# Shaping a minibinder for CheX

The target is chemotaxis protein CheX from Gammaproteobacteria: MNIGPNEIGEIVASVWATMLGGELFALPGSIELEGELISGEIHMRGEDGFEGLVRIVASLPVAQAAARVMFTTDTPDDRDATDTIAELINMIGGNIKSLIAEDARLDLPKVMHGQPDTSADAAAIARADADFIAADHPFRVTLLRMR

The starting minibinder has 94 residues: DKKFKERFERILRRYFPDLSDEQIERIADLLEEFFDEAGGPPVLFRIYNEGDDFTFTATGRDDDGDVIAVAYIEFNNDDFDNPDVTFTTFPRDR

Predicted structure:
Amino acid sequence: MNIGPNEIGEIVASVWATMLGGELFALPGSIELEGELISGEIHMRGEDGFEGLVRIVASLPVAQAAARVMFTTDTPDDRDATDTIAELINMIGGNIKSLIAEDARLDLPKVMHGQPDTSADAAAIARADADFIAADHPFRVTLLRMR
Amino acid sequence: DKKFKERFERILRRYFPDLSDEQIERIADLLEEFFDEAGGPPVLFRIYNEGDDFTFTATGRDDDGDVIAVAYIEFNNDDFDNPDVTFTTFPRDR
């Protein structure tokens, strides 16, 4: 199955509806991610050498808004925000895995402040990006097929 | 919901700067009507241009993630006063 921005959008919308609530806007084109960022990555590995990567790059306010809901707190700290990104990427990655690599396994999510290292992205055999607004702030979900 | 309309208008102004204030208000009014008809669940909004048309869809989902409402709205640049509008709702179990 070929996964593009529309399919990523439906997966992210389902995750938002079940876990967070609120509006989710999917936007065309390249949205500029500015300010303080927090990122999550999760790798998929399967039979016959399949490798995939799912990444979220979010404005920090997105992670904080999600953490308020996920941890039922008005004042999320940095650990709450990092745990929230880890959970979101795990859920988004799990749904993507179900569509494209049912037998694959997900590694543990990695969360980092700022931009991830994208130097290996050019080696991907396929890529899809979807850009969103939640809580008035942008985030991007990327699917990379490495093998 | 008035706060939703204000948020949506801000997004349109920021990402679609060629739209007039009148066009933005009309788009937001149609989506507010959709929210009222669907009962106000969380929704996904897809906003895009394709060719000479400005199009957006909205999808409302319940807490289980099931689709309960869909809107399709397409504005033609030649006739922005007469968009193609489809609102569809689905019965909820329970």
């Amino acid at each position: 199955m070929n996964i593009g921005p529309n399919e990523i959008g439906e997966i992210v919308a389902s995750v938002w509806a079940t876990m967070l609530g609120g509006e989710l806007f999917a936007l065309p084109g390249s949205i500029e991610l500015e300010g303080e960022l927090i990122s999550g990555e999760i790798h998929m590995r399967g039979e016959d050498g399949f490798e995939g990567l799912v990444r979220i790059v979010a404005s920090l306010p997105v992670a904080q808004a999600a953490a308020r809901v996920m941890f039922t707190t008005d004042t999320p700290d940095d650990r709450d925000a990092t745990d929230t990104i880890a959970e979101l990427i795990n859920m988004i990655g799990g749904n993507i895995k179900s569509l494209i690599a049912e037998d694959a396994r997900l590694d543990l999510p990695k969360v980092m402040h700022g931009q991830p290292d994208t130097s290996a992205d050019a080696a991907a055999i396929a890529r899809a990006d979807a850009d969103f607004i939640a809580a008035d702030h942008p985030f991007r979900v990327t699917l990379l097929r490495m093998r | 919901d008035k706060k939703f309309k204000e948020r949506f208008e801000r997004i349109l102004r920021r990402y679609f700067p060629d739209l007039s204030d009148e066009q933005i208000e009309r788009i937001a009014d149609l989506l507010e009507e959709f929210f009222d008809e669907a009962g106000g669940p969380p929704v996904l909004f897809r906003i895009y241009n394709e060719g000479d048309d400005f199009t957006f869809t909205a999808t409302g989902r319940d807490d289980d993630g099931d689709v309960i409402a869909v809107a399709y709205i397409e504005f033609n640049n030649d006739d922005f006063d007469n968009p193609d509008v489809t609102f569809t709702t689905f019965p909820r179990d329970r």

The site centers on a target strand, E23 to L27, flanked by a helical face from N6 to T18 and a patch around I133 and D136. The binder's first strand pairs with the target strand, and its first helix lies across target F25. Structures and binding effects are all computational predictions, not experimental measurements.

Each round mutates the incumbent, the best design so far. Residues belong to the binder unless labeled as the target's.

## Round 1

What does F45R/Y48S/G65W do to the starting design? The variant is expected to be a much weaker binder, and no reliable pose emerges. In the first strand, F45 covers target E23 and F25, while Y48 rests on target P28. Replacing both rings with polar groups may cost hydrophobic contact, and tryptophan could strain the loop at G65.

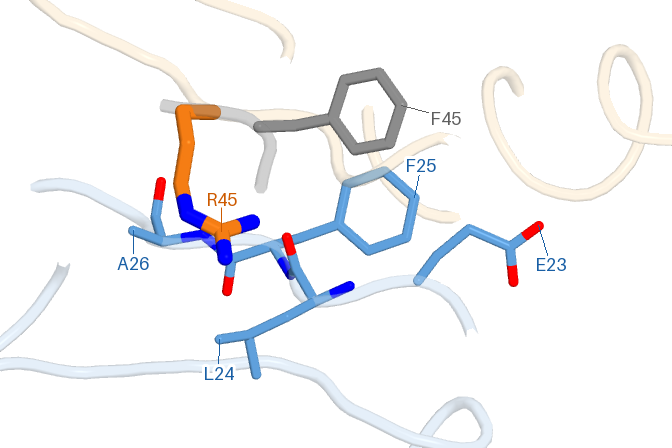
F45R overlaid on the earlier pose near target E23 to A26, with the old side chain gray, the new one orange and target residues blue. Here and below, any dashes link polar atoms that lie close in one sampled model; only those that persist from model to model count as bonds in the text.

## Round 2

How does F4W/P42Q/L44V fare? A weaker binder is expected, with its placement uncertain. L44 reaches from the first strand to target A13 and L24, which the shorter valine may struggle to do. The other mutations alter contacts too, F4's with target E23 and F25 and P42's with target G21 and G22.

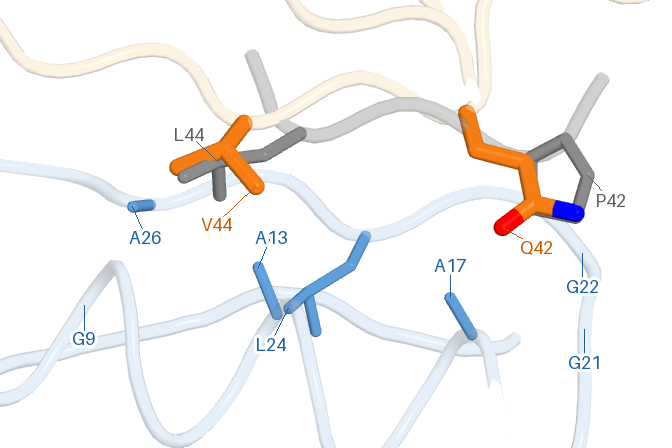
L44V and P42Q near target A13, G21, G22 and L24.

## Round 3

What comes of Y15F/P42F/R46F? Predicted binding is about unchanged. F46 gives up arginine's hydrogen bonds to target N6 and salt bridge to target E10, but lies against both residues and target A26. F15 shifts from target I31 and I133 toward P28 and G29, keeping target L27. New packing may offset the lost polar bonds, and the incumbent stays.

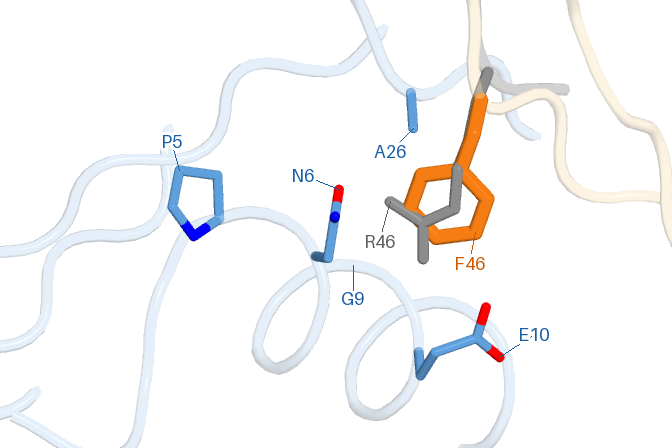
R46F beside target N6, G9, E10 and A26.

## Round 4

Does F4Y/V43I/L44A change the picture? This is expected to be a far weaker binder, without a dependable pose. V43 binds target L24 through backbone atoms, which isoleucine also has. Alanine at 44, however, removes most of a hydrophobic side chain facing target A13 and L24, making it a plausible culprit.

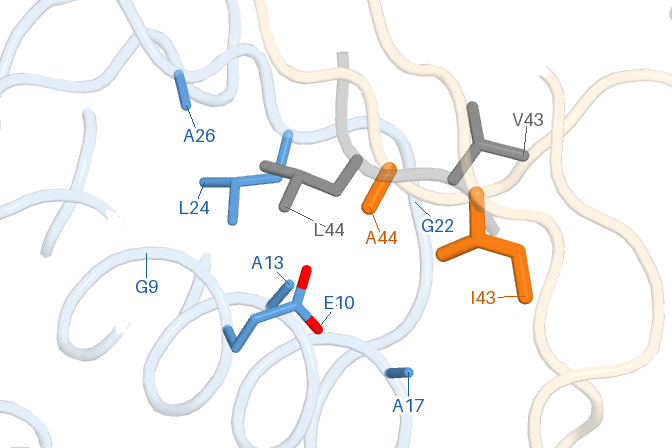
L44A and V43I near target A13 and L24.

## Round 5

Where does F4K/R10Y/R61T lead? It yields what is expected to be a weaker binder, with no convincing placement. Neither replacement for arginine can form the original salt bridges, from R10 in the helix to target D136 and from R61 in the second strand to target E10. Lysine also removes a ring beside target F25.

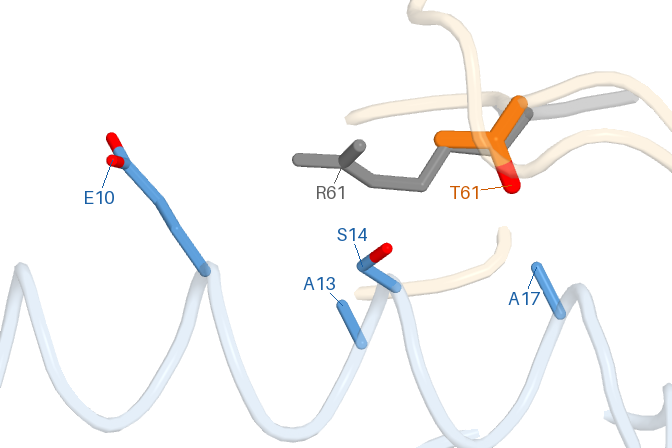
R61T opposite target E10, A13, S14 and A17.

## Round 6

What happens with I11P/Y15M/R61Q? Much weaker binding is predicted, and the pose is unresolved. I11 and Y15 present a hydrophobic helix face to target F25, L27, I31 and I133. Proline lacks the backbone NH a helix needs and may distort that face, while glutamine at 61 gives up the charge pairing with target E10.

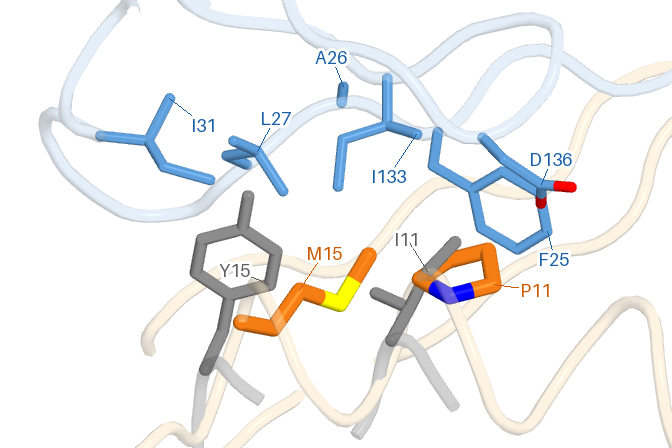
Y15M and I11P near target F25, L27, I31 and I133.

## Round 7

How about R46Q/G65A/T89I? The design is expected to be a weaker binder and cannot be placed reliably. Glutamine cannot reproduce R46's salt bridge to target E10, but round 3 loses that bridge without an overall penalty. G65 only grazes the target and T89 has no steady contact, so the cause remains open.

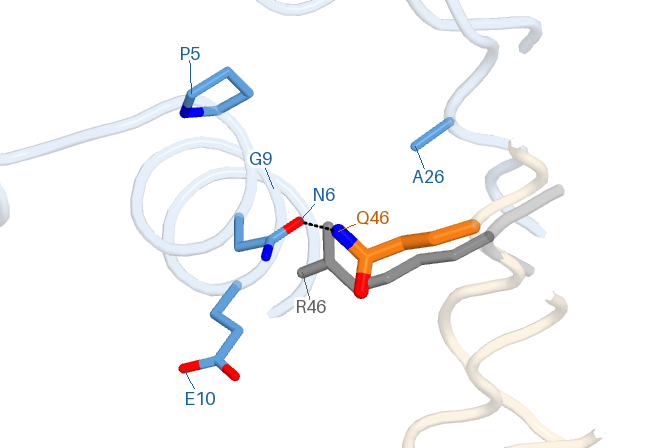
R46Q near target N6, G9 and E10.

## Round 8

What is the effect of F8Y/Y15L/L44E? A much weaker binder is expected, with no trustworthy pose. Glutamate brings a charge to the nonpolar surface of target A13 and L24, where shedding its water would probably be costly. The helix mutations may also disturb packing against target F25 and L27.

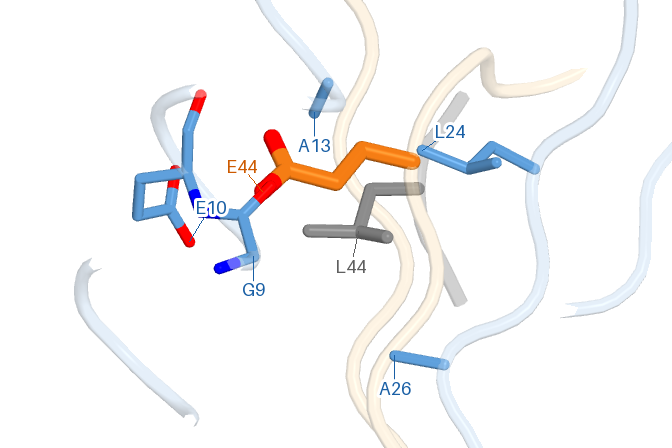
L44E overlaid on the earlier pose near target A13 and L24.

## Round 9

How does R46N/Y48I/R61Y compare? It is expected to bind about as well as the incumbent, which remains. Both salt bridges to target E10 disappear, and I48 loses touch with target P28. Y61 still covers target A13, S14 and A17, and the G65 backbone gains a hydrogen bond to target S14. Those salt bridges appear dispensable in this combination.

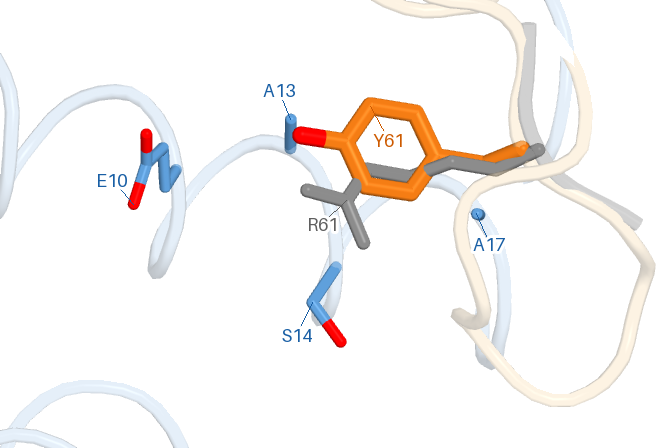
R61Y facing target E10, A13, S14 and A17.

## Round 10

What follows from I11S/R46P/D63N? The prediction is a far weaker binder whose position is unclear. Serine offers little to target F25 and I133, where I11 sits, and proline at 46 may deform the pairing strand. D63, in a loop, has little contact to lose.

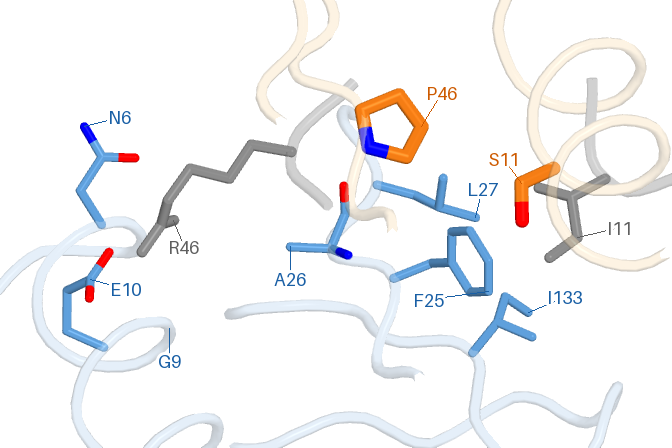
R46P and I11S overlaid on the earlier pose near target N6, E10, F25 and I133.

## Round 11

What does I11V/V43A/L44Y bring? This variant is expected to be a much stronger binder and becomes the incumbent. Y44 keeps leucine's contacts with target A13 and L24 and extends to target G9 and A26. V11 and A43 retain their predecessors' partners, although a few hydrogen bonds elsewhere are lost. A broad ring plausibly suits a surface rich in small side chains, but the three mutations share the credit.

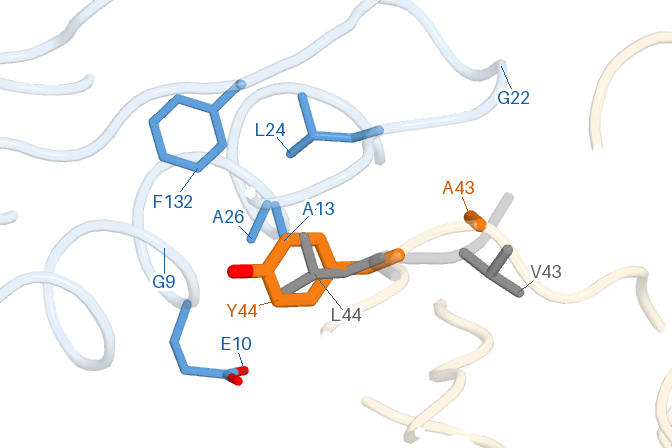
L44Y and V43A near target G9, A13, L24 and A26.

## Round 12

How does the new incumbent respond to F8L/L12E/Y44H? The result is expected to be a much weaker binder. Histidine, smaller and more polar than tyrosine, no longer reaches target G9 or A26. In the helix, L8 still touches target F25, but E12 loses leucine's contact with it. Either loss of hydrophobic cover could matter.

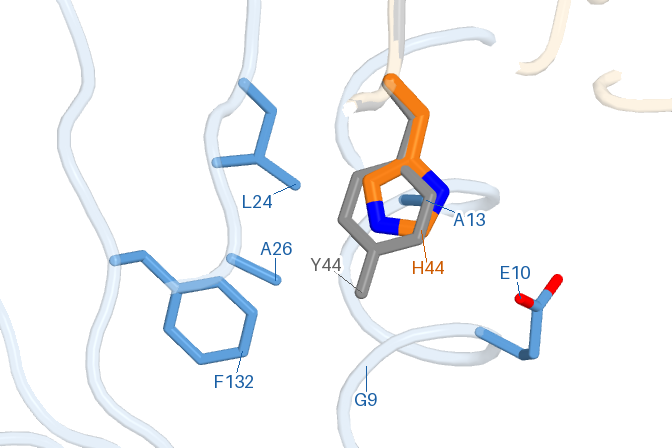
Y44H near target G9, A13, L24 and A26.

## Round 13

What about F4Y/R14F/R46M? Far weaker binding is expected, and no pose is dependable. Methionine cannot replace R46's side-chain hydrogen bond to target N6. F4Y adds a hydroxyl near target E23, and R14F removes a positive charge near target D136. These modest contacts do not readily explain so large a drop.

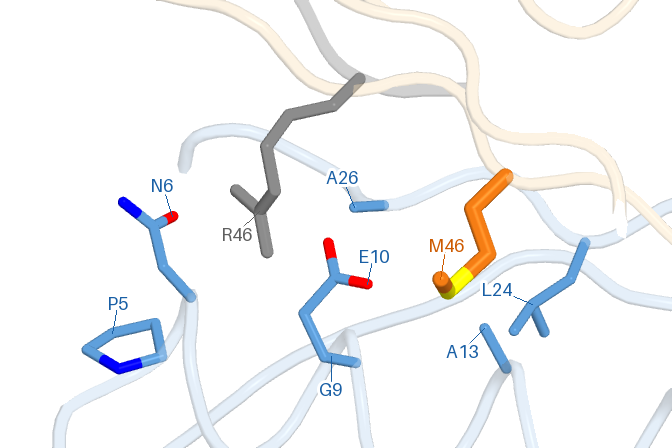
R46M overlaid on the earlier pose near target N6 and A26.

## Round 14

How does R7K/F45V/R61Y turn out? It is expected to be a stronger binder, and all three mutations carry forward. K7 preserves the salt bridge to target E23 and also rests against that residue. V45 keeps its backbone bonds to target L24 and A26 and its contact with target F25, which F4 now reaches too. I47 regains a backbone bond to target A26, while Y61 drops the target E10 salt bridge and touches target A17. Valine's preference for strands may help the pairing.

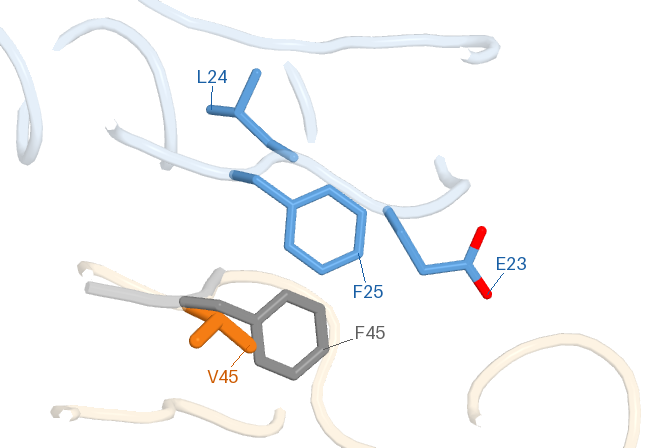
F45V beside target E23, L24 and F25.

## Round 15

What difference does F8L/P42S/G60L make? Essentially none is predicted, so the incumbent holds. L8 stays on target F25, and S42 meets target A17 and G21. P41 and A43 gain backbone bonds to target G22, yet this longer strand pairing brings no net benefit. L60, in the second strand, makes no lasting target contact.

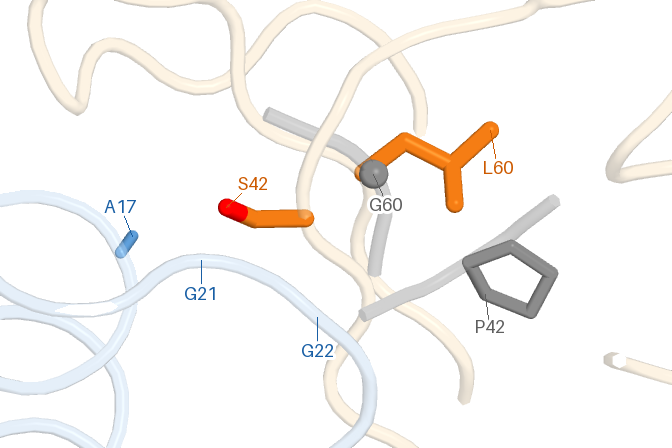
P42S and G60L near target A17, G21 and G22, with the old binder overlaid on the new pose.

## Round 16

Where does F16L/R46Q/I47L land? A far weaker binder is expected. L16, in a loop, still touches target L27 and P28. Q46 keeps a hydrogen bond to target N6 but loses one to the target P5 backbone, and L47 shifts from target L27 to P28. These small changes leave the size of the loss unexplained.

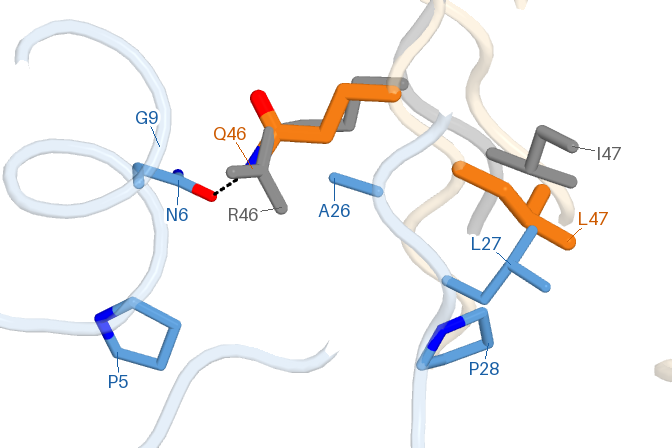
R46Q and I47L near target P5, N6, L27 and P28.

## Round 17

What results from F4N/V11L/R46S? This is expected to be a much weaker binder, with no credible pose. Asparagine removes an aromatic neighbor of target F25, and leucine changes the shape presented to target F25 and I133. Serine may be too short to maintain R46's bonds to target P5 and N6.

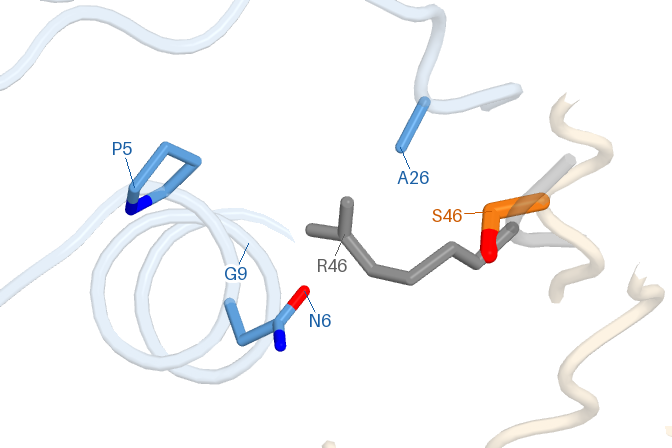
R46S near target P5, N6 and A26.

## Round 18

How does K3E/F8L/P42S perform? It is expected to be a stronger binder and takes over as incumbent. L8 keeps target F25, which K7 now touches as well. S42 rests on target A17, and P41 gains a backbone bond to target G22, perhaps because removing the neighboring proline frees the strand. E3 has no steady target contact. Since round 15 shares F8L/P42S without a gain, K3E may help indirectly, or G60L may mask a benefit there.

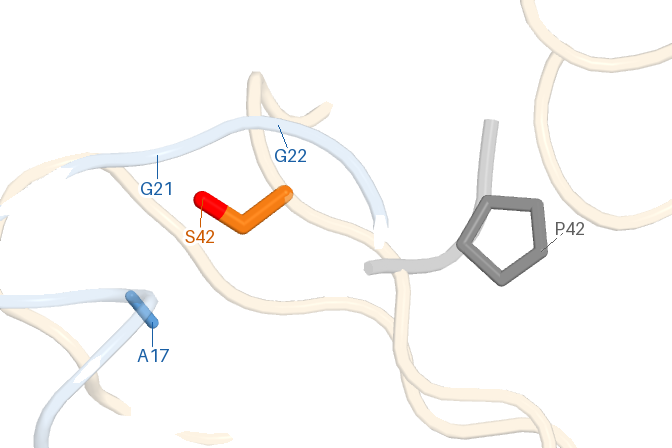
P42S near target A17, G21 and G22, with the old binder overlaid on the new pose.

## What CheX asks of a binder

The best design overall combines rounds 11, 14 and 18. It has a confidently modelled interface and is expected to be a much stronger binder than the start.

Its sequence is: DKEFKEKLERVLRRYFPDLSDEQIERIADLLEEFFDEAGGPSAYVRIYNEGDDFTFTATGYDDDGDVIAVAYIEFNNDDFDNPDVTFTTFPRDR

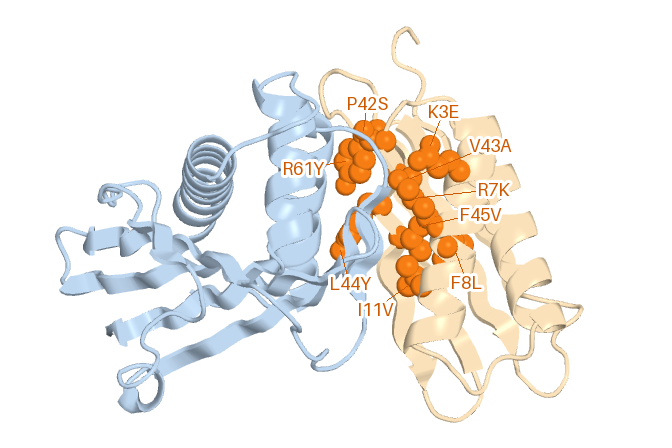
The final complex, with the target pale blue, the binder pale orange and side chains changed from the start as orange spheres.

The predictions favor a binder strand that pairs with the backbone of target G22, L24 and A26, here through positions 41, 43, 45 and 47. They favor small residues at 42 and 43, valine at 45, and a broad tyrosine at 44 covering target G9, A13, L24 and A26.

The helix and adjoining loop should offer hydrophobic side chains: F4, L8 and V11 around target F25, and Y15 and F16 around target L27. Positive residues at 7 and 10 complement target E23 and D136. R46 hydrogen-bonds to target N6 and Y61 covers target A13 and A17, while salt bridges to target E10 appear optional.

The predictions argue against replacing F4, shrinking or charging position 44, putting polar residues at 11 or 12, and introducing proline at 11 or 46. Because mutations always arrive in groups, these preferences are inferences about individual positions.